User: The target is a gamma-butyrobetaine hydroxylase-like N-terminal domain-containing protein, or possibly one domain of it, and the binder is an 88-residue minibinder.

Target: MQTPTNINLNKVKTLLTITFDKIDYPLSAEYLRVYSPSAEVVGHGKGQEILQLNKKNVTILRIQPTGNYAVILFFSDNHDSGIYSWSHLHKLALNHDKLWHKYLQRLKDAGHTYPQL

Starting binder: GLEEMRRIYAEREREYEEALRAYRAAPRKDEELREAEEDLRSAFALLRIFARLLAQLDDEEERRAIFRYVVREFERALRGFYEALRAA

Folding the sequences together gives this model.
């Protein structure tokens, strides 16, 4: 398991930068929100992922430790049910561009246009 | 307050560095010791991360509660590490 050496949240709470292997990975609050590992997002089985809409303006209000391998992220839209393990955060960091474009495609396929105001 | 938190962090950092030296010097590193070192490294990473993040919080009660949690997790992991080290 890769353990991060730093986590920083910018002043306006829209960007969480996590450091793995001396590399900084900027992860937006929106990106983390739409890929929350909570059942509300991933669903209750394979292929049951729930498309997250209207998350462009979410911020991360709190970061709470749980155990010593994960954090809970508290978002401004009252989502706080996702436990982000170091492994999950590392996966999100390494695959950011692929996963972000996959999310944009899911929005388009469902009839939504990004950005949404 | 914040000064006391920084003082406690500095002591825990010294303890962590000492544990790392002991780990590197260990003649045998069985699976239990390797797992305990990973647990300790993760607990210290958590402590280090939150010592920095908590300095930005306005809510002193929340800051204190979270800091106490990450320090307690580090202490547990440190005890487990030295137990595994002695058993190796």
């Amino acid at each position: 398991m890769q353990t991060p050496t730093n986590i920083n949240l910018n002043k306006v709470k829209t960007l969480l930068t996590i450091t793995f292997d001396k590399i900084d990975y900027p992860l937006s609050a929106e990106y983390l929100r739409v890929y929350s590992p909570s059942a509300e997002v991933v669903g209750h089985g394979k292929g049951q992922e729930i498309l997250q809409l209207n998350k462009k303006n979410v911020t991360i209000l709190r970061i709470q430790p749980t155990g010593n391998y994960a954090v809970i992220l508290f978002f401004s839209d009252n989502h706080d049910s996702g436990i982000y393990s170091w492994s999950h955060l590392h996966k999100l960091a390494l695959n950011h561009d692929k996963l972000w474009h996959k999310y944009l495609q899911r929005l388009k396929d469902a009839g939504h246009t990004y950005p949404q105001l | 307050g914040l000064e006391e938190m920084r003082r406690i962090y500095a002591e825990r950092e010294r303890e962590y560095e000492e544990a790392l030296r002991a780990y590197r010097a260990a003649p045998r590193k069985d699976e239990e010791l390797r797992e305990a070192e990973e647990d300790l490294r993760s607990a210290f990473a958590l402590l280090r991360i939150f010592a920095r993040l908590l300095a930005q919080l306005d809510d002193e009660e929340e800051r204190r509660a979270i800091f106490r949690y990450v320090v307690r997790e580090f202490e547990r992991a440190l005890r487990g590490f030295y137990e595994a080290l002695r058993a190796a």

Where do they meet?

Advisor: The binder's second and third helices face the target's strand and loop residues from Thr3 to Leu9 and from Arg62 to Val71, plus the helical Trp86. All structures and binding effects here are inferred by computation, not observed.

User: Is the interaction likely to be reinforced by asparagine in place of the binder's Leu46 and isoleucine in place of Phe50?

Advisor: No, likely undermined severely, with no reliable pose. Leu46 originally rests against the target's Pro65, Asn68 and Trp86, and Phe50 against Ile63, Gln64, Pro65 and Val71. Polar asparagine may suit this greasy patch poorly, though either swap could be responsible.

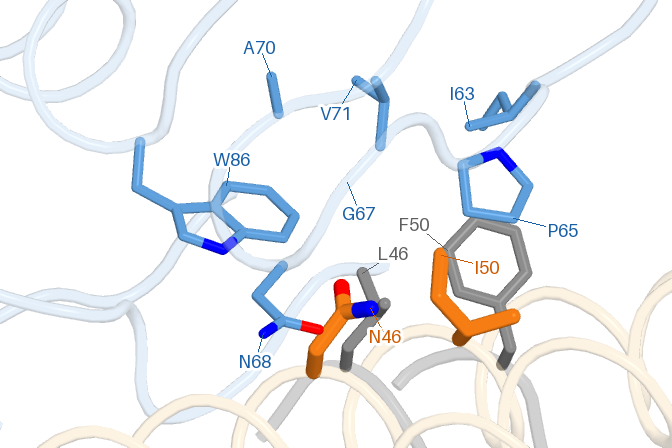
Asn46 and Ile50 near the target's Pro65, Val71 and Trp86, with old side chains gray, new ones orange and target residues blue. These views use one predicted model apiece and draw its polar contacts as dashes; the discussion ignores those that don't recur across predictions.

User: Does methionine in place of Ser42, with proline in place of Phe50, weaken or strengthen the association?

Advisor: It is predicted to weaken it greatly, leaving the pose uncertain. Methionine cannot reproduce serine's hydrogen bonds to the target's Trp86 and Asn68 backbone, while proline removes the aromatic ring and probably distorts the helix.

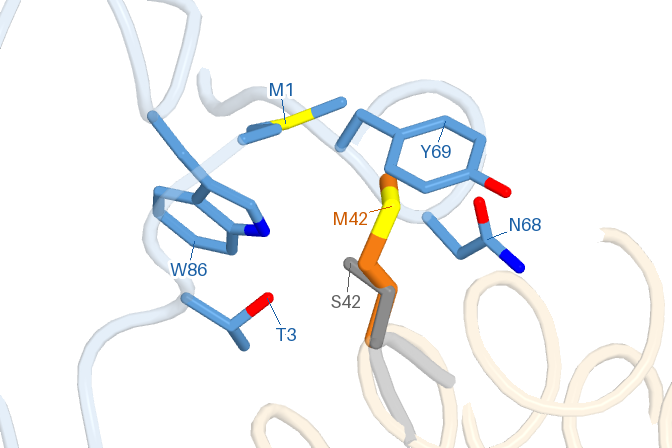
Met42, laid onto the earlier pose, near the target's Asn68, Tyr69 and Trp86.

User: What happens with glutamine in place of Ala45 and glutamate in place of Leu53?

Advisor: Binding probably deteriorates sharply, and no dependable pose emerges. Ala45 only grazes the target's Thr3 and Pro4, but Leu53 leans on Ile7, where a charge is plausibly costly.

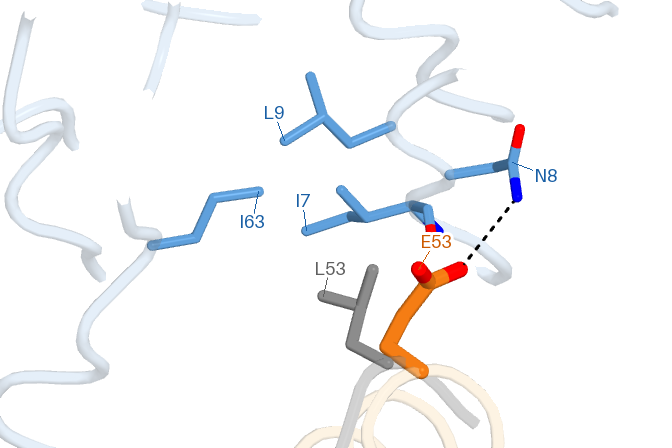
Glu53 near the target's Ile7 and Ile63.

User: Is binding likely to be reinforced by glutamine in place of Ser42, aspartate in place of Ile49 and valine in place of Ile66?

Advisor: No, likely undermined badly, with the placement unresolved. Ile49 covers the target's Asn6 and Ile7, so aspartate may bury a charge. Replacing Ser42 or shortening the side chain against the target's Pro65 could also contribute.

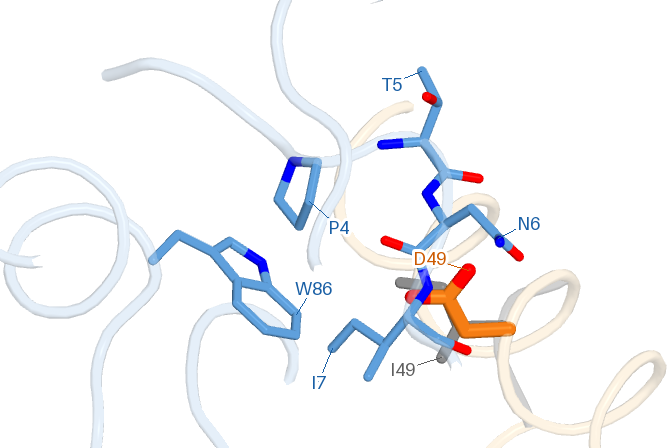
Asp49, laid onto the earlier pose, near the target's Asn6, Ile7 and Trp86.

User: Does glutamate in place of Arg41, with arginine in place of Glu62, weaken or strengthen the association?

Advisor: It weakens it in the prediction. The binder's Glu62 forms a salt bridge with the target's Arg62, and the swap puts two positive charges together instead, a plausible penalty. Position 41 loses only a glancing contact with the target's Thr3.

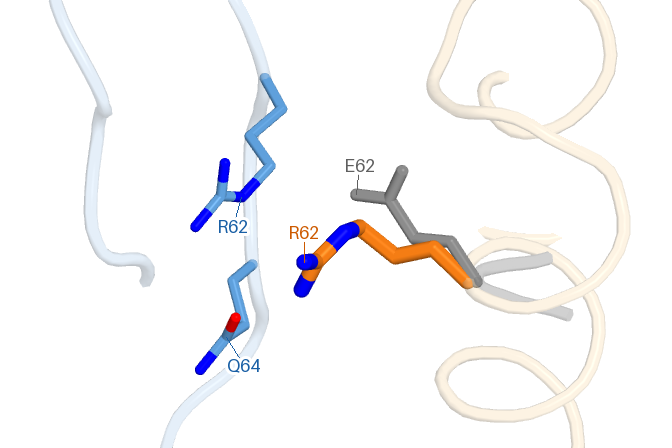
The binder's Arg62 near the target's Arg62 and Gln64.

User: What happens with leucine in place of Ile49 and aspartate in place of Glu73?

Advisor: Binding probably deteriorates. Leu49 keeps the target's Asn6 and Ile7 and adds Pro4 and Trp86, while position 73 still just brushes Asn68. The binder's Ser42 loses its packing on the target's Tyr69, and nearby hydrogen bonds rearrange, but the contacts do not clearly explain the decline.

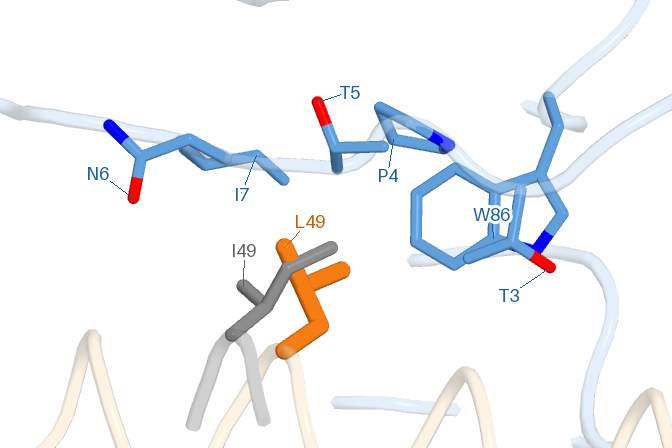
Leu49 near the target's Pro4, Ile7 and Trp86.

User: Is the interaction likely to be reinforced by serine in place of Arg41, glutamine in place of Phe50 and glutamate in place of Gln56?

Advisor: No, likely undermined heavily. Gln50 hydrogen-bonds to the target's Ile63 backbone and still touches Pro65, but gives up packing on Ile63, Gln64 and Val71, probably a poor trade. Positions 41 and 56 lose faint contacts, and the binder's Asp39 loses its hydrogen bond to the target's Asn68.

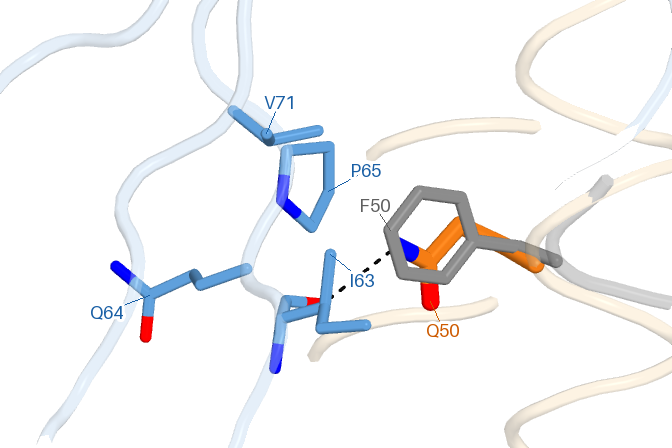
Gln50 near the target's Ile63, Pro65 and Val71.

User: Does phenylalanine in place of Leu53 weaken or strengthen the association?

Advisor: It is predicted to strengthen it. Leucine reaches only the target's Ile7, whereas the larger ring spans Ile7 and Ile63, presumably burying more nonpolar surface. This mutant replaces the starting binder as the current lead.

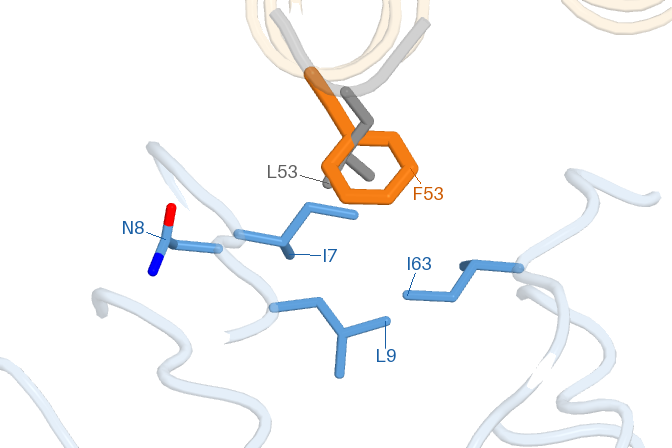
Phe53 near the target's Ile7 and Ile63.

User: What happens when that lead carries glycine in place of Ser42, glutamine in place of Ala45 and leucine in place of Ile49?

Advisor: Binding probably improves, and all three swaps carry forward. Gln45 turns a faint contact with the target's Thr3 into packing and a hydrogen bond. Leu49 adds Asn6 to the Pro4, Ile7 and Trp86 that isoleucine touches in that lead, and the binder's Gln56 bonds to the Ile7 backbone. Position 42 is marginal with serine or glycine here. No single swap earns the credit, and Gln45 and Leu49 each also appear in an earlier, poorer mutant.

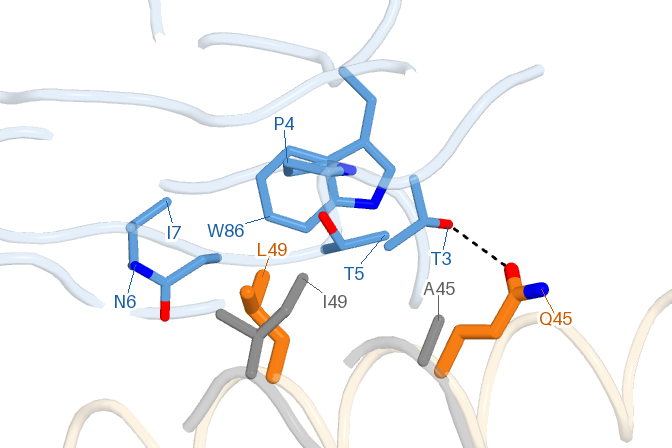
Leu49 and Gln45 near the target's Thr3, Pro4, Asn6 and Trp86.

User: Is binding likely to be reinforced by lysine in place of Met5 and leucine in place of Glu73?

Advisor: Yes, likely reinforced, making this the current lead. Glu73 only skims the target's Asn68, whereas leucine settles against Gly67, whose exposed backbone may welcome nonpolar cover. Position 5 has no lasting target contact either way, although an indirect effect is possible. The binder's Asp39 now bonds to Asn68 through its backbone, and its Glu62 stops packing on the target's Arg62.

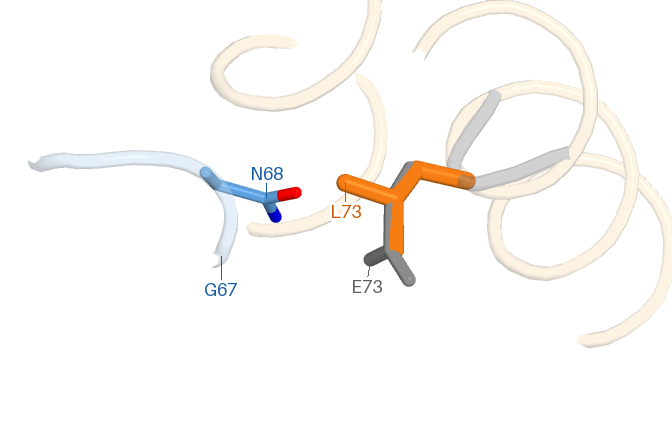
Leu73 near the target's Gly67 and Asn68.

User: Does isoleucine in place of Leu46 weaken or strengthen the association?

Advisor: It does neither in the prediction, so leucine stays. Both touch the target's Pro65, Asn68 and Trp86, suggesting that nonpolar bulk matters more here than branching.

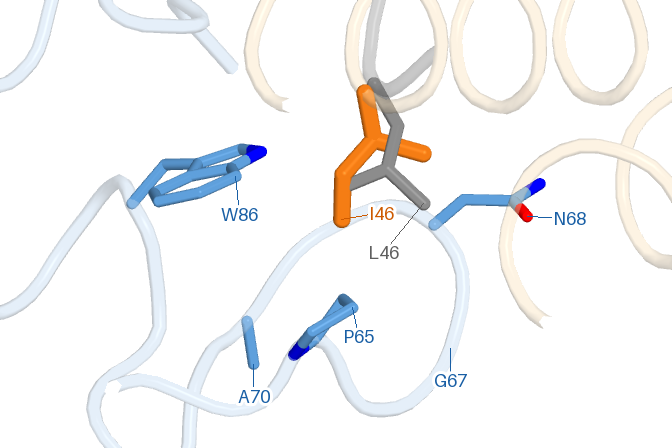
Ile46 near the target's Pro65, Asn68 and Trp86.

User: What happens with serine in place of Ala43?

Advisor: Binding probably stays level, and alanine is kept. Either small residue hardly reaches the target's Asn68. The binder's Asp39 regains its earlier hydrogen bond there, without evident benefit.

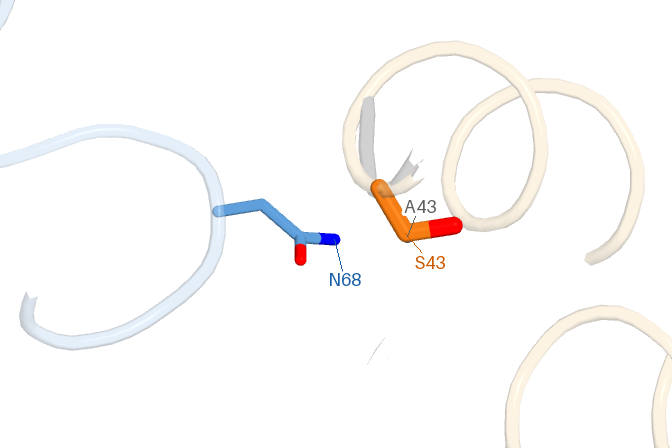
Ser43 near the target's Asn68.

User: Is the interaction likely to be reinforced by tyrosine in place of Arg52 and leucine in place of Phe53?

Advisor: No, likely undermined substantially. Tyrosine drops arginine's hydrogen bond to the target's Thr5 backbone and merely grazes Asn6. Leu53 keeps the target's Ile63 but loses Ile7, as does the binder's Phe50. A restored salt bridge to the target's Arg62 apparently cannot compensate.

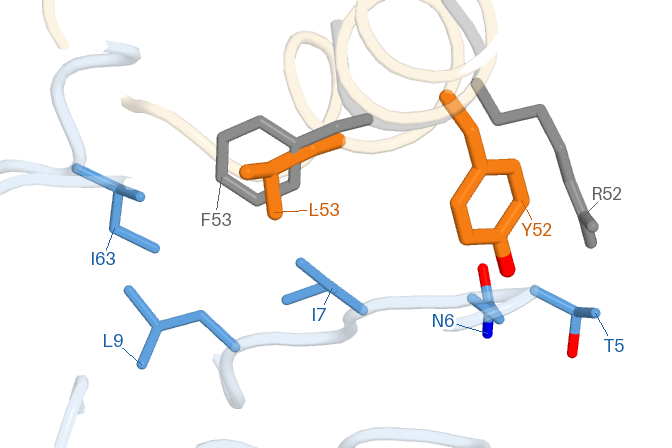
Leu53 and Tyr52 near the target's Thr5, Ile7 and Ile63.

User: Does glycine in place of Ala43, with leucine in place of Phe53, weaken or strengthen the association?

Advisor: It is expected to weaken it greatly. Leu53 touches both Ile7 and Ile63 of the target this time, but the binder's Phe50 again loses Ile7. The recurrence suggests that the ring at 53 supports neighboring packing. Gly43 stays peripheral, though it could also loosen the helix.

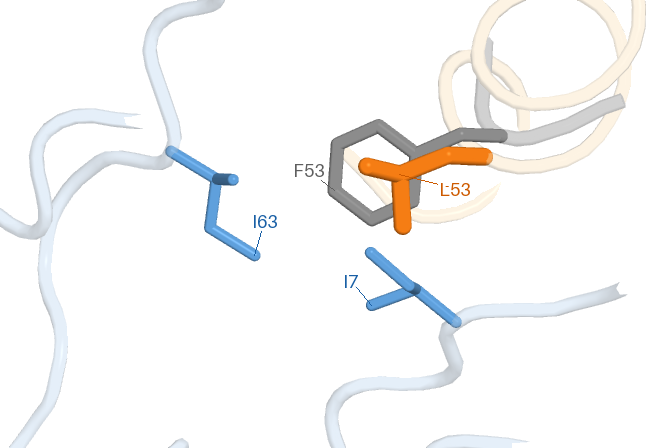
Leu53 near the target's Ile7 and Ile63.

User: What happens with methionine in place of Phe50 and asparagine in place of Arg52?

Advisor: Binding probably stays level, and the current lead stands. Met50 retains the target's Pro65 but gives up Ile7, Ile63 and Val71, while Asn52 loses the Thr5 hydrogen bond. The contacts do not explain this tolerance, though methionine at least remains nonpolar.

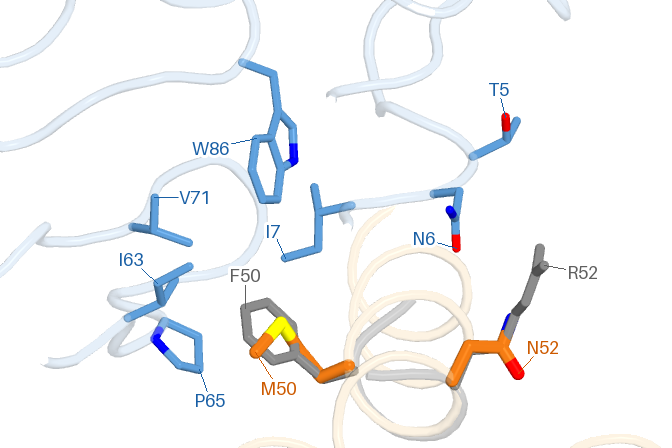
Met50 and Asn52 near the target's Thr5, Ile63 and Pro65.

User: Is binding likely to be reinforced by threonine in place of Phe53, leucine in place of Glu62 and valine in place of Leu73?

Advisor: No, likely undermined severely, with no trustworthy pose. The binder's Glu62 has little contact to lose, but threonine and valine are shorter than the residues covering the target's Ile7, Ile63 and Gly67, and may leave gaps.

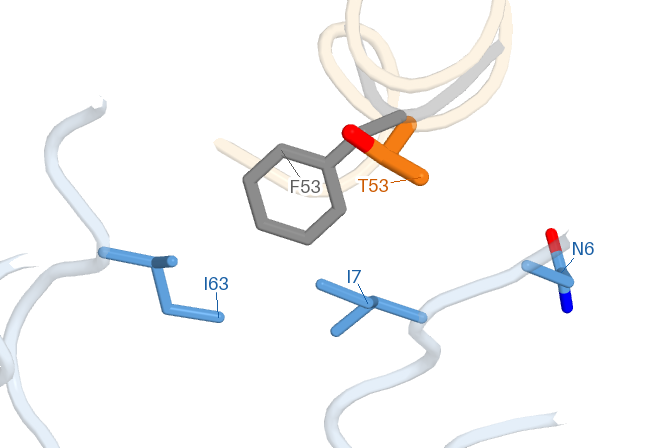
Threonine at binder position 53 near the target's Ile7 and Ile63.

User: Which design is best overall?

Advisor: The one with Lys5, Gly42, Gln45, Leu49, Phe53 and Leu73. It is predicted to bind far better than the starting binder, with a confidently modelled interface.

Final binder: GLEEKRRIYAEREREYEEALRAYRAAPRKDEELREAEEDLRGAFQLLRLFARFLAQLDDEEERRAIFRYVVRLFERALRGFYEALRAA

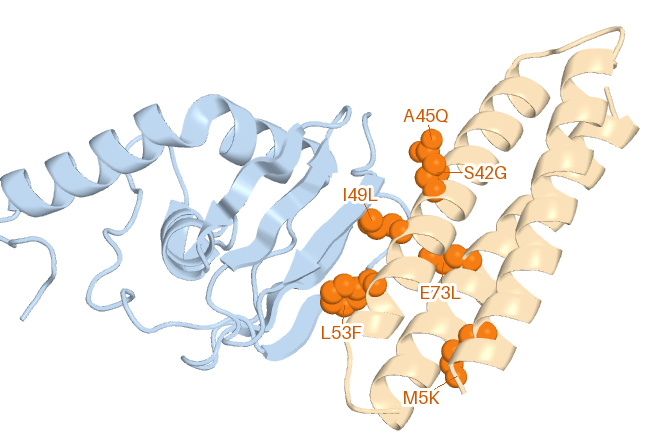
The whole final complex, with the target pale blue, the binder pale orange and side chains that differ from the start as orange spheres.

User: What does this target want from a binder?

Advisor: The predictions favor a nonpolar face on the second helix. Phenylalanine at 53, spanning the target's Ile7 and Ile63, has the clearest support. Position 46 takes leucine or isoleucine against Pro65 and Trp86, Leu49 covers Pro4 and Ile7, and position 50 suits phenylalanine, or apparently methionine, over Pro65. From the third helix, the binder's Ile66, Tyr69 and Val70 also meet Pro65, while Leu73 covers Gly67.

Around the rim, the favored design uses Gln45 to hydrogen-bond with the target's Thr3, and Arg52 and Gln56 to reach its strand backbone, although Arg52 appears replaceable. The salt bridge to the target's Arg62 also seems dispensable.

The predictions argue against polar or charged residues at 46, 49, 50 and 53, proline within the helix, a smaller side chain at 53, and a positive charge facing the target's Arg62. Most of these cautions come from combined swaps, so each remains an inference.